# Reading a Nanobody Interface on Glutaredoxin

## The site and the starting binder

The most distinctive residue of this site is a cysteine. It opens the cysteine-proline-tyrosine-cysteine motif that forms the active site of many glutaredoxins, the family this bacterial target belongs to. The binder is a nanobody, a single antibody domain that reaches its target mainly through three loops: CDR1, CDR2 and CDR3. Numbering runs sequentially along each chain.

Target, glutaredoxin: MVTIYTKDYCPYCVQAKNLFTSLGVEFTEVDVTNNPDILMEIVEKTRMRTVPQIFIGDTFLGGYTDVAALHAEGKLLPMLEAK

Starting binder, nanobody: DVQLVESGGGLVQAGGSLRLSCAASGFTYSDYLDYWGRQAPGKGREWVSGILSKDGTAAYASSVKGRFTISRDNAKNTLYLQMNNLKPEDTALYYCVKLIISDGHDVIDEDGEYYWGQGTQVTVSS

Predicted structure:
């Protein structure tokens, strides 16, 4: 359901995983550190070259700070329940 | 003006340890990412580890995880890399990088304001 595209040396990627773990939400991690084809594919889709990139299903939520803001506003958990 | 000065490199036997330091001066930003990168002769640059200035969240390349530890002393504005169980393939010029966080994304590859150190050589003999 939740998919997080990460690189192994990325501190915000660690924060994103920690956030979902703290909420008891399962996620799939896709490590793109050595997978440039996968990275290019998501960059083409989202127009962002950064990590993390966080999805609920096919819906792009943004990076860590975007998702943290959604959570602080009380919007993240309802989005997870609706998907 | 911002200056980043690395130190602590040298020649060490395989299995040994080194502690690298990166002292910053003229750097006044409160939110940034610190990285250690390295470049071996004839190879591209490789990111080794990063740490967030705000809360100390750290991450490591798989090649060094469990052997290297990144840390900061905020009072001294100094970044550290403790390198244990060194291997010949760790031989490289190690450099620190500070990335100013502009949009709150973890940007590694291209965008953002970067400050770079000159580097310190680490050579691991067998």

On the target, the motif's cysteine is C10, followed by P11 and Y12. Around it lie Y9, the charged residues K7, D8 and R49, and the polar residues Q15 and T50. Binder residues L33 and Y35 (CDR1) and L52 (CDR2) rest against P11, and L33 and L52 also reach Y12. W47 and I108 cover Y9, while A59 touches Y9, C10 and P11. Y60 and S62, in the framework, hydrogen-bond to D8. In CDR3, D109 forms a salt bridge with K7.

Structures and binding effects alike are computed here; none of them is an experimental finding.

Each candidate below is compared with the template, the best design so far. The starting binder is the first template.

## D106Y/I108F

If we swap the D106Y/I108F variant into CDR3, does the binder hold onto the target any differently?

Prediction: Yes, it is expected to lose hold. In the template, D106 touches C10 and Y12; Y106 keeps only Y12. F108 stays against Y9, as I108 does. Elsewhere, L33 and I101 lose their contact with Y12, and the backbone hydrogen bond between Y60 and D8 disappears. D106Y also removes a negative charge from a loop near K7 and R49, which may hurt, but the two mutations are not separated. The template is unchanged.

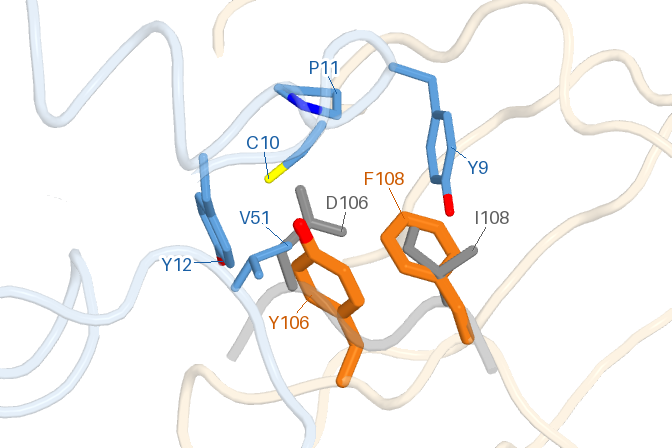
Close-up of D106Y/I108F with target residues Y9, C10, P11, Y12 and V51, the old binder laid onto the new pose; old side chains are gray, new ones orange and target residues blue. Throughout, dashed lines are the polar contacts of just the one model drawn; the text counts only contacts that most of the models share.

## D55F

Would the D55F variant, a CDR2 mutation from an acid to an aromatic ring, bind the target weaker than the template, or stronger?

Prediction: Stronger, most likely. D55 makes a hydrogen bond to the target's Q15. F55 gives that up and instead lies against both Q15 and Y64, while V107 in CDR3 gains contact with V51. The likely reason is that a large aromatic side chain can cover more of this surface, including the ring of Y64, than a short acid can. As the only mutation here, D55F earns the credit, and it joins the template.

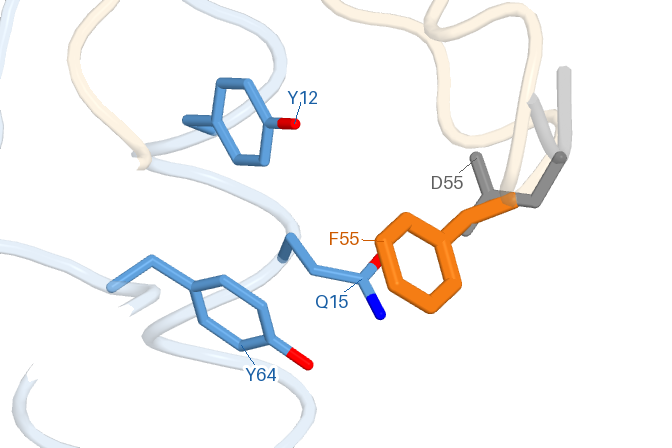
Close-up of D55F with target residues Y12, Q15 and Y64.

## E110D

Would E110D, which shortens an acidic side chain in CDR3, leave the binder binding the target any differently from the template?

Prediction: No, essentially no differently. E110 rests against the target's T50, and D110 has no lasting contact of its own. The modelled binding is level all the same, which suggests that the T50 contact contributes little. The negative charge is kept, and that may help explain the tolerance. The template keeps E110.

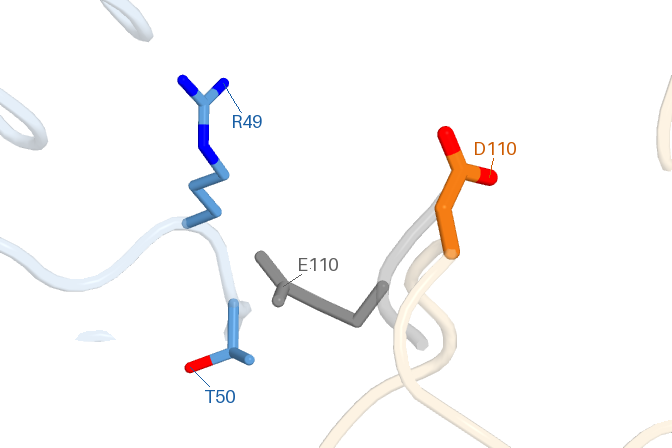
Close-up of E110D with target residues R49 and T50.

## G50V

Evaluate how G50V, which puts a branched side chain on a CDR2 glycine, affects this binder compared with the template.

Prediction: It probably underperforms the template by a wide margin. G50 makes only slight contact with the target's Y9 and P11. With V50 the model no longer settles on a reliable pose, so there are no new contacts to interpret. Since this is a single mutation, the loss belongs to it. Glycine has no side chain, so the added bulk is the probable problem. G50 stays.

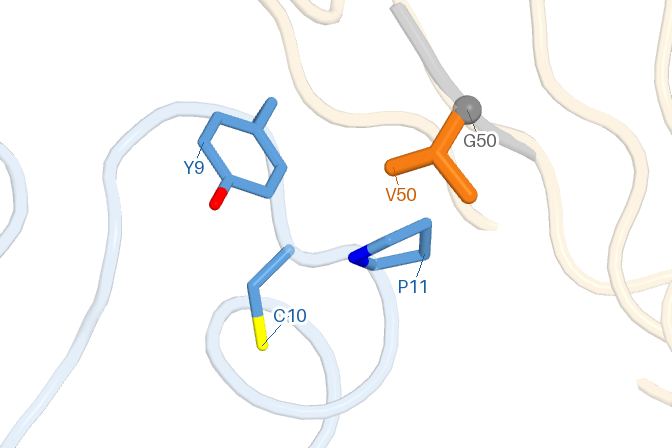
Close-up of G50V with target residues Y9, C10 and P11, the variant laid onto the earlier design's pose.

## F55D/D106Y

This candidate restores the original acid in CDR2 and places tyrosine at 106 in CDR3. Is F55D/D106Y a gain or a loss for binding?

Prediction: Seemingly a loss, and a large one. F55 gives up its contacts with Q15 and Y64, and D55 returns to a hydrogen bond with Q15. Y106 leaves Y12 for C10 and V51, while V107 loses T50 and V51. The side chain of Y35 gains a hydrogen bond to the backbone of Y9, which evidently does not compensate. F55D simply reverses the favorable D55F, so it probably accounts for part of the drop; D106Y's share is not isolated. The template keeps F55 and D106.

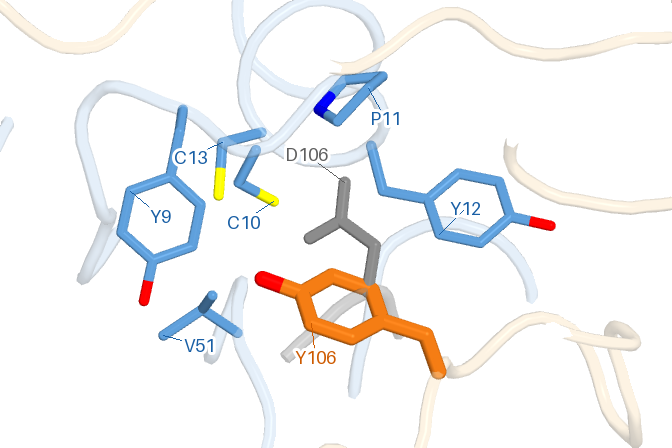
Close-up of D106Y with target residues Y9, C10, P11, Y12, C13 and V51.

## L52M/T57V/G104D

If we swap in the L52M/T57V/G104D variant, with two mutations in CDR2 and one in CDR3, does the binder hold onto the target any differently?

Prediction: Yes, it is expected to lose hold badly. In the template, L52 lies against P11, Y12 and Q15. T57 touches V14 and Q15 and hydrogen-bonds to Q15, and G104 grazes T65. The model gives no dependable placement for the variant, so its contacts cannot be compared. Valine is close to threonine in size but has no hydroxyl, so losing the bond to Q15 is one plausible cost. The three mutations cannot be ranked, and none is kept.

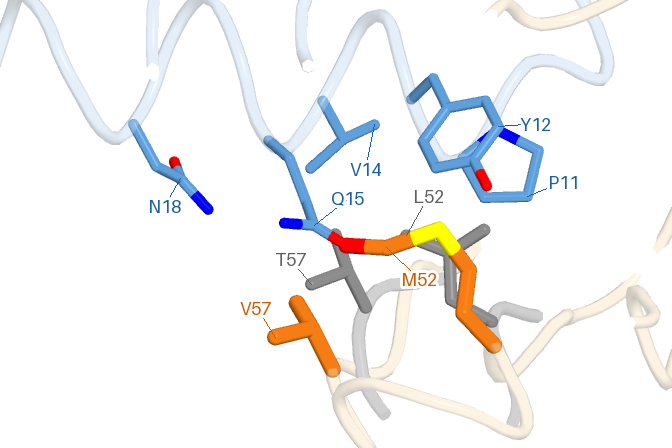
Close-up of T57V and L52M with target residues P11, Y12, V14, Q15 and N18.

## T57E

Would the T57E variant, a lone CDR2 mutation to a longer, acidic side chain, bind the target weaker than the template, or stronger?

Prediction: Weaker, most likely, and by a large margin. T57 touches V14 and Q15 and hydrogen-bonds to Q15; for E57, no trustworthy pose emerges. Glutamate can still form hydrogen bonds, so its greater size and its charge are the likelier trouble. This result is T57E's alone, and T57 remains in the template.

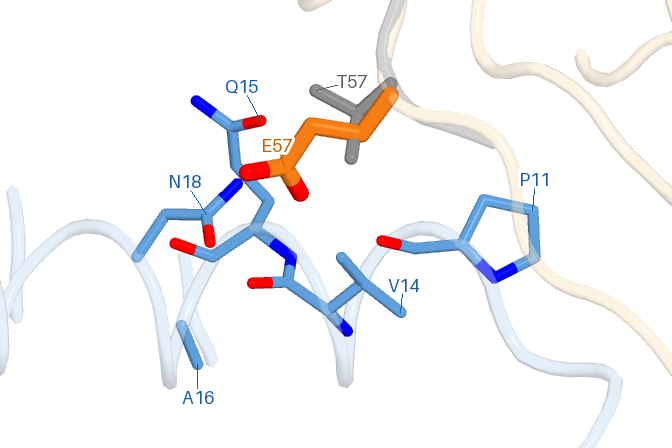
Close-up of T57E with target residues P11, V14, Q15, A16 and N18, the variant laid onto the earlier design's pose.

## I51F/L52Y/D106G

Would I51F/L52Y/D106G, which enlarges two CDR2 residues and strips a CDR3 side chain, leave the binder binding the target any differently from the template?

Prediction: Yes, far more weakly. I51 only skims P11, but L52 covers P11, Y12 and Q15, and D106 touches Y12. The variant's pose is too uncertain to show what replaces them. D106G removes both a side chain and a negative charge, and L52Y trades a compact greasy residue for a larger one with a hydroxyl. Either could contribute, but the candidate does not separate them. The template stands.

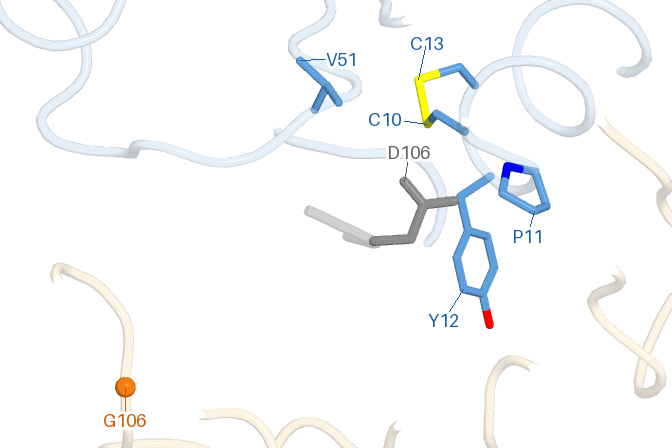
Close-up of D106G with target residues C10, P11, Y12, C13 and V51, the variant laid onto the earlier design's pose.

## F55D/H105S/V107Y

Evaluate how F55D/H105S/V107Y, one CDR2 reversal plus two CDR3 mutations, affects this binder compared with the template.

Prediction: It probably underperforms the template by a long way. F55 sits against Q15 and Y64, V107 against T50 and V51, and H105 just brushes Y12. No reliable arrangement is modelled for the replacements. F55D again undoes a favorable mutation, so it likely explains some of the loss. What H105S and V107Y add remains unknown. Nothing is carried forward.

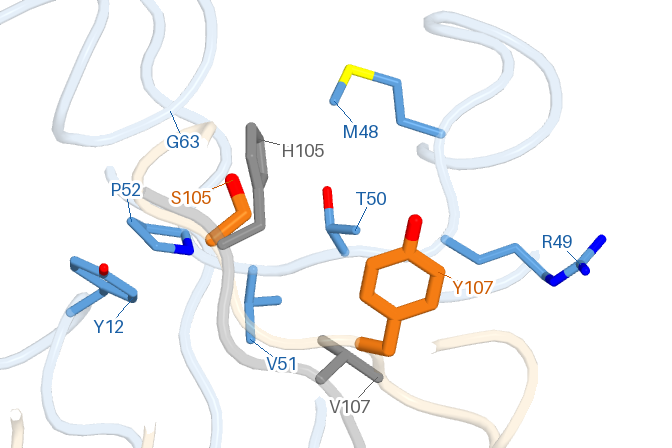
Close-up of V107Y and H105S with target residues Y12, M48, R49, T50, V51, P52 and G63.

## D31E/G50F

D31E lengthens an acid in CDR1, and G50F puts an aromatic ring on the CDR2 glycine. Is the D31E/G50F variant a gain or a loss for binding?

Prediction: Seemingly a loss, again a large one. D31 has a marginal contact with Y12, and G50 has similarly slight ones with Y9 and P11. The variant yields no pose worth reading. G50V alone already gives a large predicted loss, so the still bulkier phenylalanine is the likelier culprit, though D31E is not cleared. The template is unchanged.

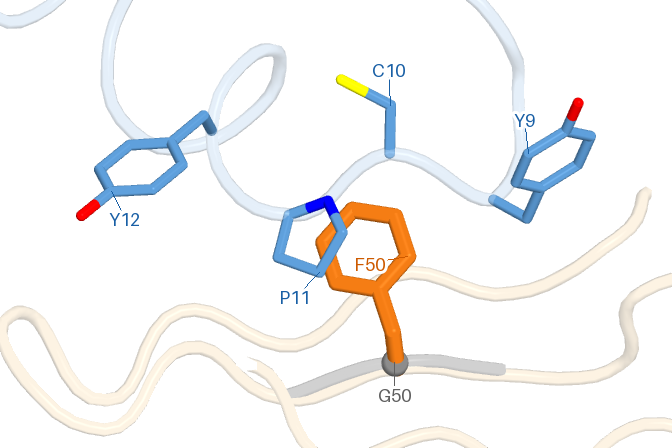
Close-up of G50F with target residues Y9, C10, P11 and Y12, the variant laid onto the earlier design's pose.

## L33I/E110D

If we swap in the L33I/E110D variant, with one mutation in CDR1 and one in CDR3, does the binder hold onto the target any differently?

Prediction: Yes, it is expected to hold on better. I33 keeps L33's contacts with P11 and Y12, as suits a greasy side chain of the same size. E110 gives up T50, and D110 forms a salt bridge with R49, a match of opposite charges. F55 also gains contact with Y12. E110D alone leaves this same template level, so the gain needs L33I or the pair together; which of these is unresolved. Both mutations join the template.

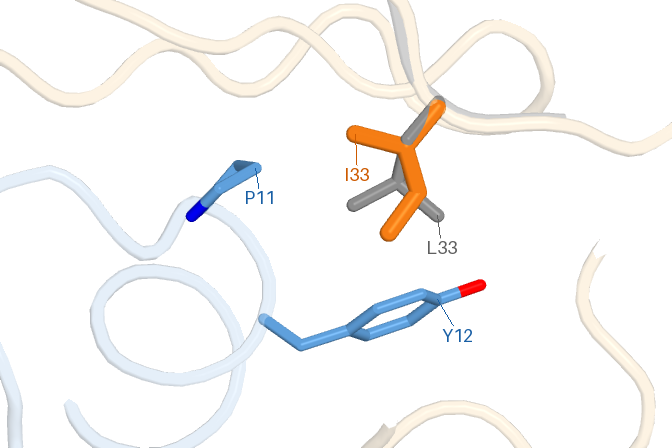
Close-up of L33I with target residues P11 and Y12.

## G50D/H105T

Would the G50D/H105T variant, with an acid at the CDR2 glycine and a small polar residue in CDR3, bind the target weaker than the template, or stronger?

Prediction: Weaker, most likely, and by a large margin. G50 lightly meets Y9 and P11, and H105 now lies against M48 and T50. The variant has no settled pose. As with valine, a side chain at 50 adds bulk where glycine has none, a probable cause. H105T also gives up an aromatic ring, and its effect is not isolated. The template keeps both residues.

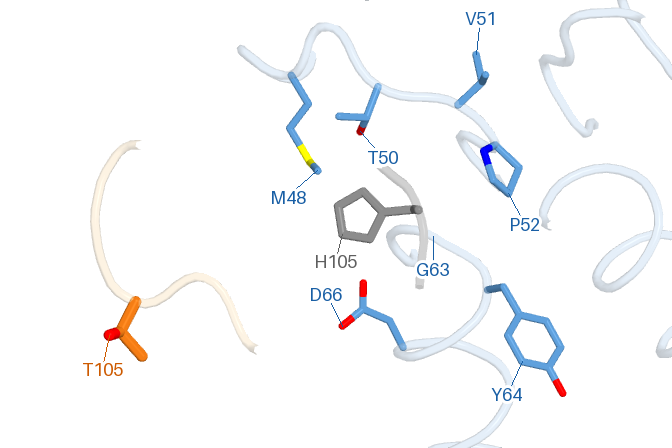
Close-up of H105T with target residues M48, T50, V51, P52, G63, Y64 and D66, the variant laid onto the earlier design's pose.

## H105F/D109P/D110E

Would H105F/D109P/D110E, three mutations in CDR3, leave the binder binding the target any differently from the template?

Prediction: No, essentially no differently. F105 keeps H105's contact with M48 but drops T50. P109 loses D109's faint contacts with K7 and R49, and E110 loses D110's salt bridge with R49. The contacts alone would suggest a weaker binder, and they do not explain the level result. One ring replacing another at 105 may help. The template stays as it is.

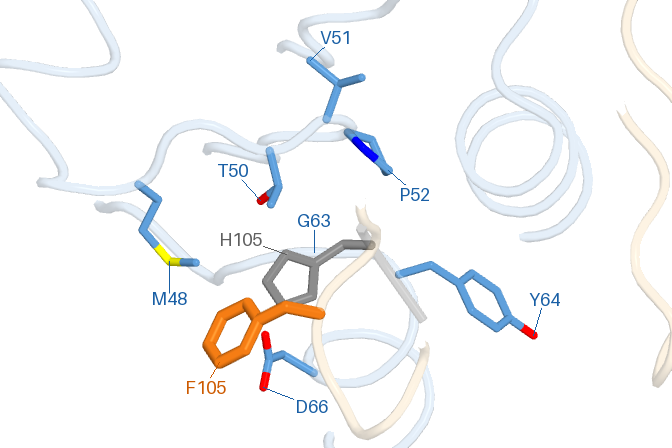
Close-up of H105F with target residues M48, T50, V51, P52, G63, Y64 and D66.

## I101T/S102P/V107G

Evaluate how I101T/S102P/V107G, another CDR3 trio, affects this binder compared with the template.

Prediction: It probably outperforms the template. I101 touches Y12, and T101 does not. P102 grazes T65, where S102 reaches nothing. G107 retains only a trace of V107's contact with T50 and loses V51. In exchange, G104 pairs with Y64 backbone to backbone, and D106 gains contact with V51 and a salt bridge with K7. That attraction between opposite charges may help, but the mutations arrive together and none can be credited. All three join the template.

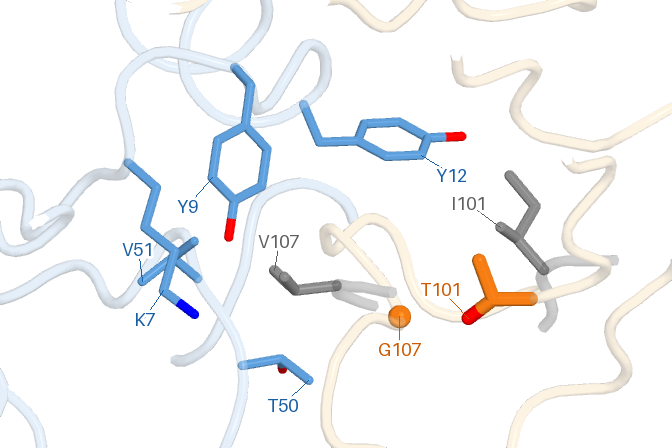
Close-up of V107G and I101T with target residues K7, Y9, Y12, T50 and V51.

## D31N/A58T/L99V

D31N removes a charge in CDR1, A58T adds a hydroxyl in CDR2, and L99V trims a greasy CDR3 residue. Is this variant a gain or a loss for binding?

Prediction: Seemingly neither; a wash. N31 keeps D31's slight contact with Y12. T58 lightly meets P11 as well as V14, where A58 meets V14 alone. Neither L99 nor V99 touches the target steadily. With so little changed at the interface, a level result is unsurprising. The template is unchanged.

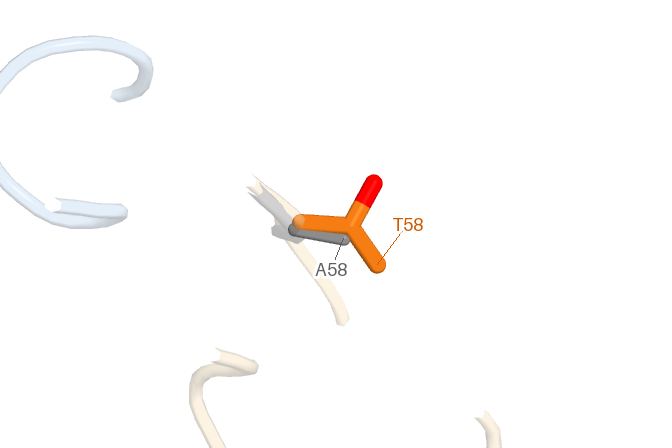
Close-up of A58T, with no target residue close enough to be drawn.

## D31N/L99V

If we swap in the D31N/L99V variant, leaving A58 alone, does the binder hold onto the target any differently?

Prediction: Not really; it is expected to bind about the same. N31 still brushes Y12, and position 99 still has no steady contact. The salt bridge between D106 and K7 is lost, yet the predicted binding barely moves, so that bridge may matter less than it appears. The template stays.

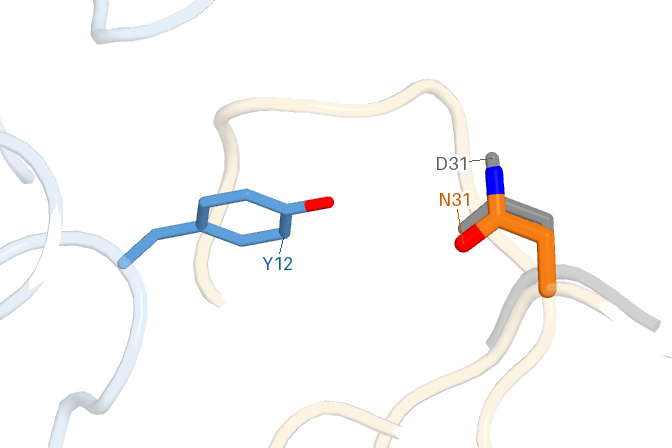
Close-up of D31N with target residue Y12.

## The overall best

The best design is the template formed with I101T/S102P/V107G, which also carries D55F and L33I/E110D. It is predicted to bind far better than the starting binder.

Final binder: DVQLVESGGGLVQAGGSLRLSCAASGFTYSDYIDYWGRQAPGKGREWVSGILSKFGTAAYASSVKGRFTISRDNAKNTLYLQMNNLKPEDTALYYCVKLITPDGHDGIDDDGEYYWGQGTQVTVSS

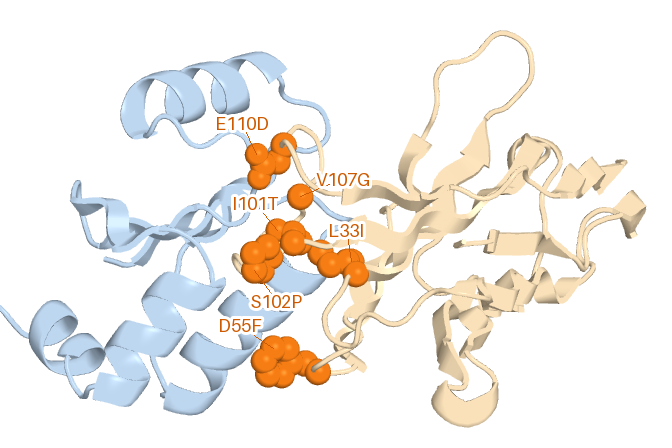
The whole final complex, target pale blue and binder pale orange, with the side chains that differ from the start as orange spheres.

## What this target wants from a binder

The predictions favor a greasy, closely fitted surface over P11, Y12 and Y9, edged with polar and charged contacts. I33, Y35 and L52 cover P11 and Y12, while W47, A59 and I108 serve Y9. Isoleucine at 33 appears in a favorable pair, and both groups of mutations that replace L52 fare far worse, though neither isolates it.

In CDR2, position 55 favors an aromatic ring against Q15 and Y64, the clearest single gain. Position 57 favors threonine, small and able to hydrogen-bond to Q15; glutamate alone is strongly disfavored. Position 50 favors glycine: valine alone is predicted to be very costly, and the groups carrying phenylalanine or aspartate there fare no better.

In CDR3, aspartate at 106 looks worth keeping, since every candidate that replaces it is predicted to be weaker, always alongside other mutations. Position 105 seems to prefer a ring, and 107 a small residue, but both readings rest on combined mutations. At 110 either acid is tolerated, and aspartate can pair with R49. The acid at 109 can pair with K7, yet a trio without it holds level.

Y60 and S62 hydrogen-bond to D8 and are never varied, so their importance is open. Positions 31, 58 and 99 accept mild mutations with little predicted effect. Above all, the predictions advise against bulk at 50, an acid at 55 and a long, charged side chain at 57. They also warn against judging a mutation by its contact count alone: contacts with T50 and Y12 are lost along the way without a predicted penalty.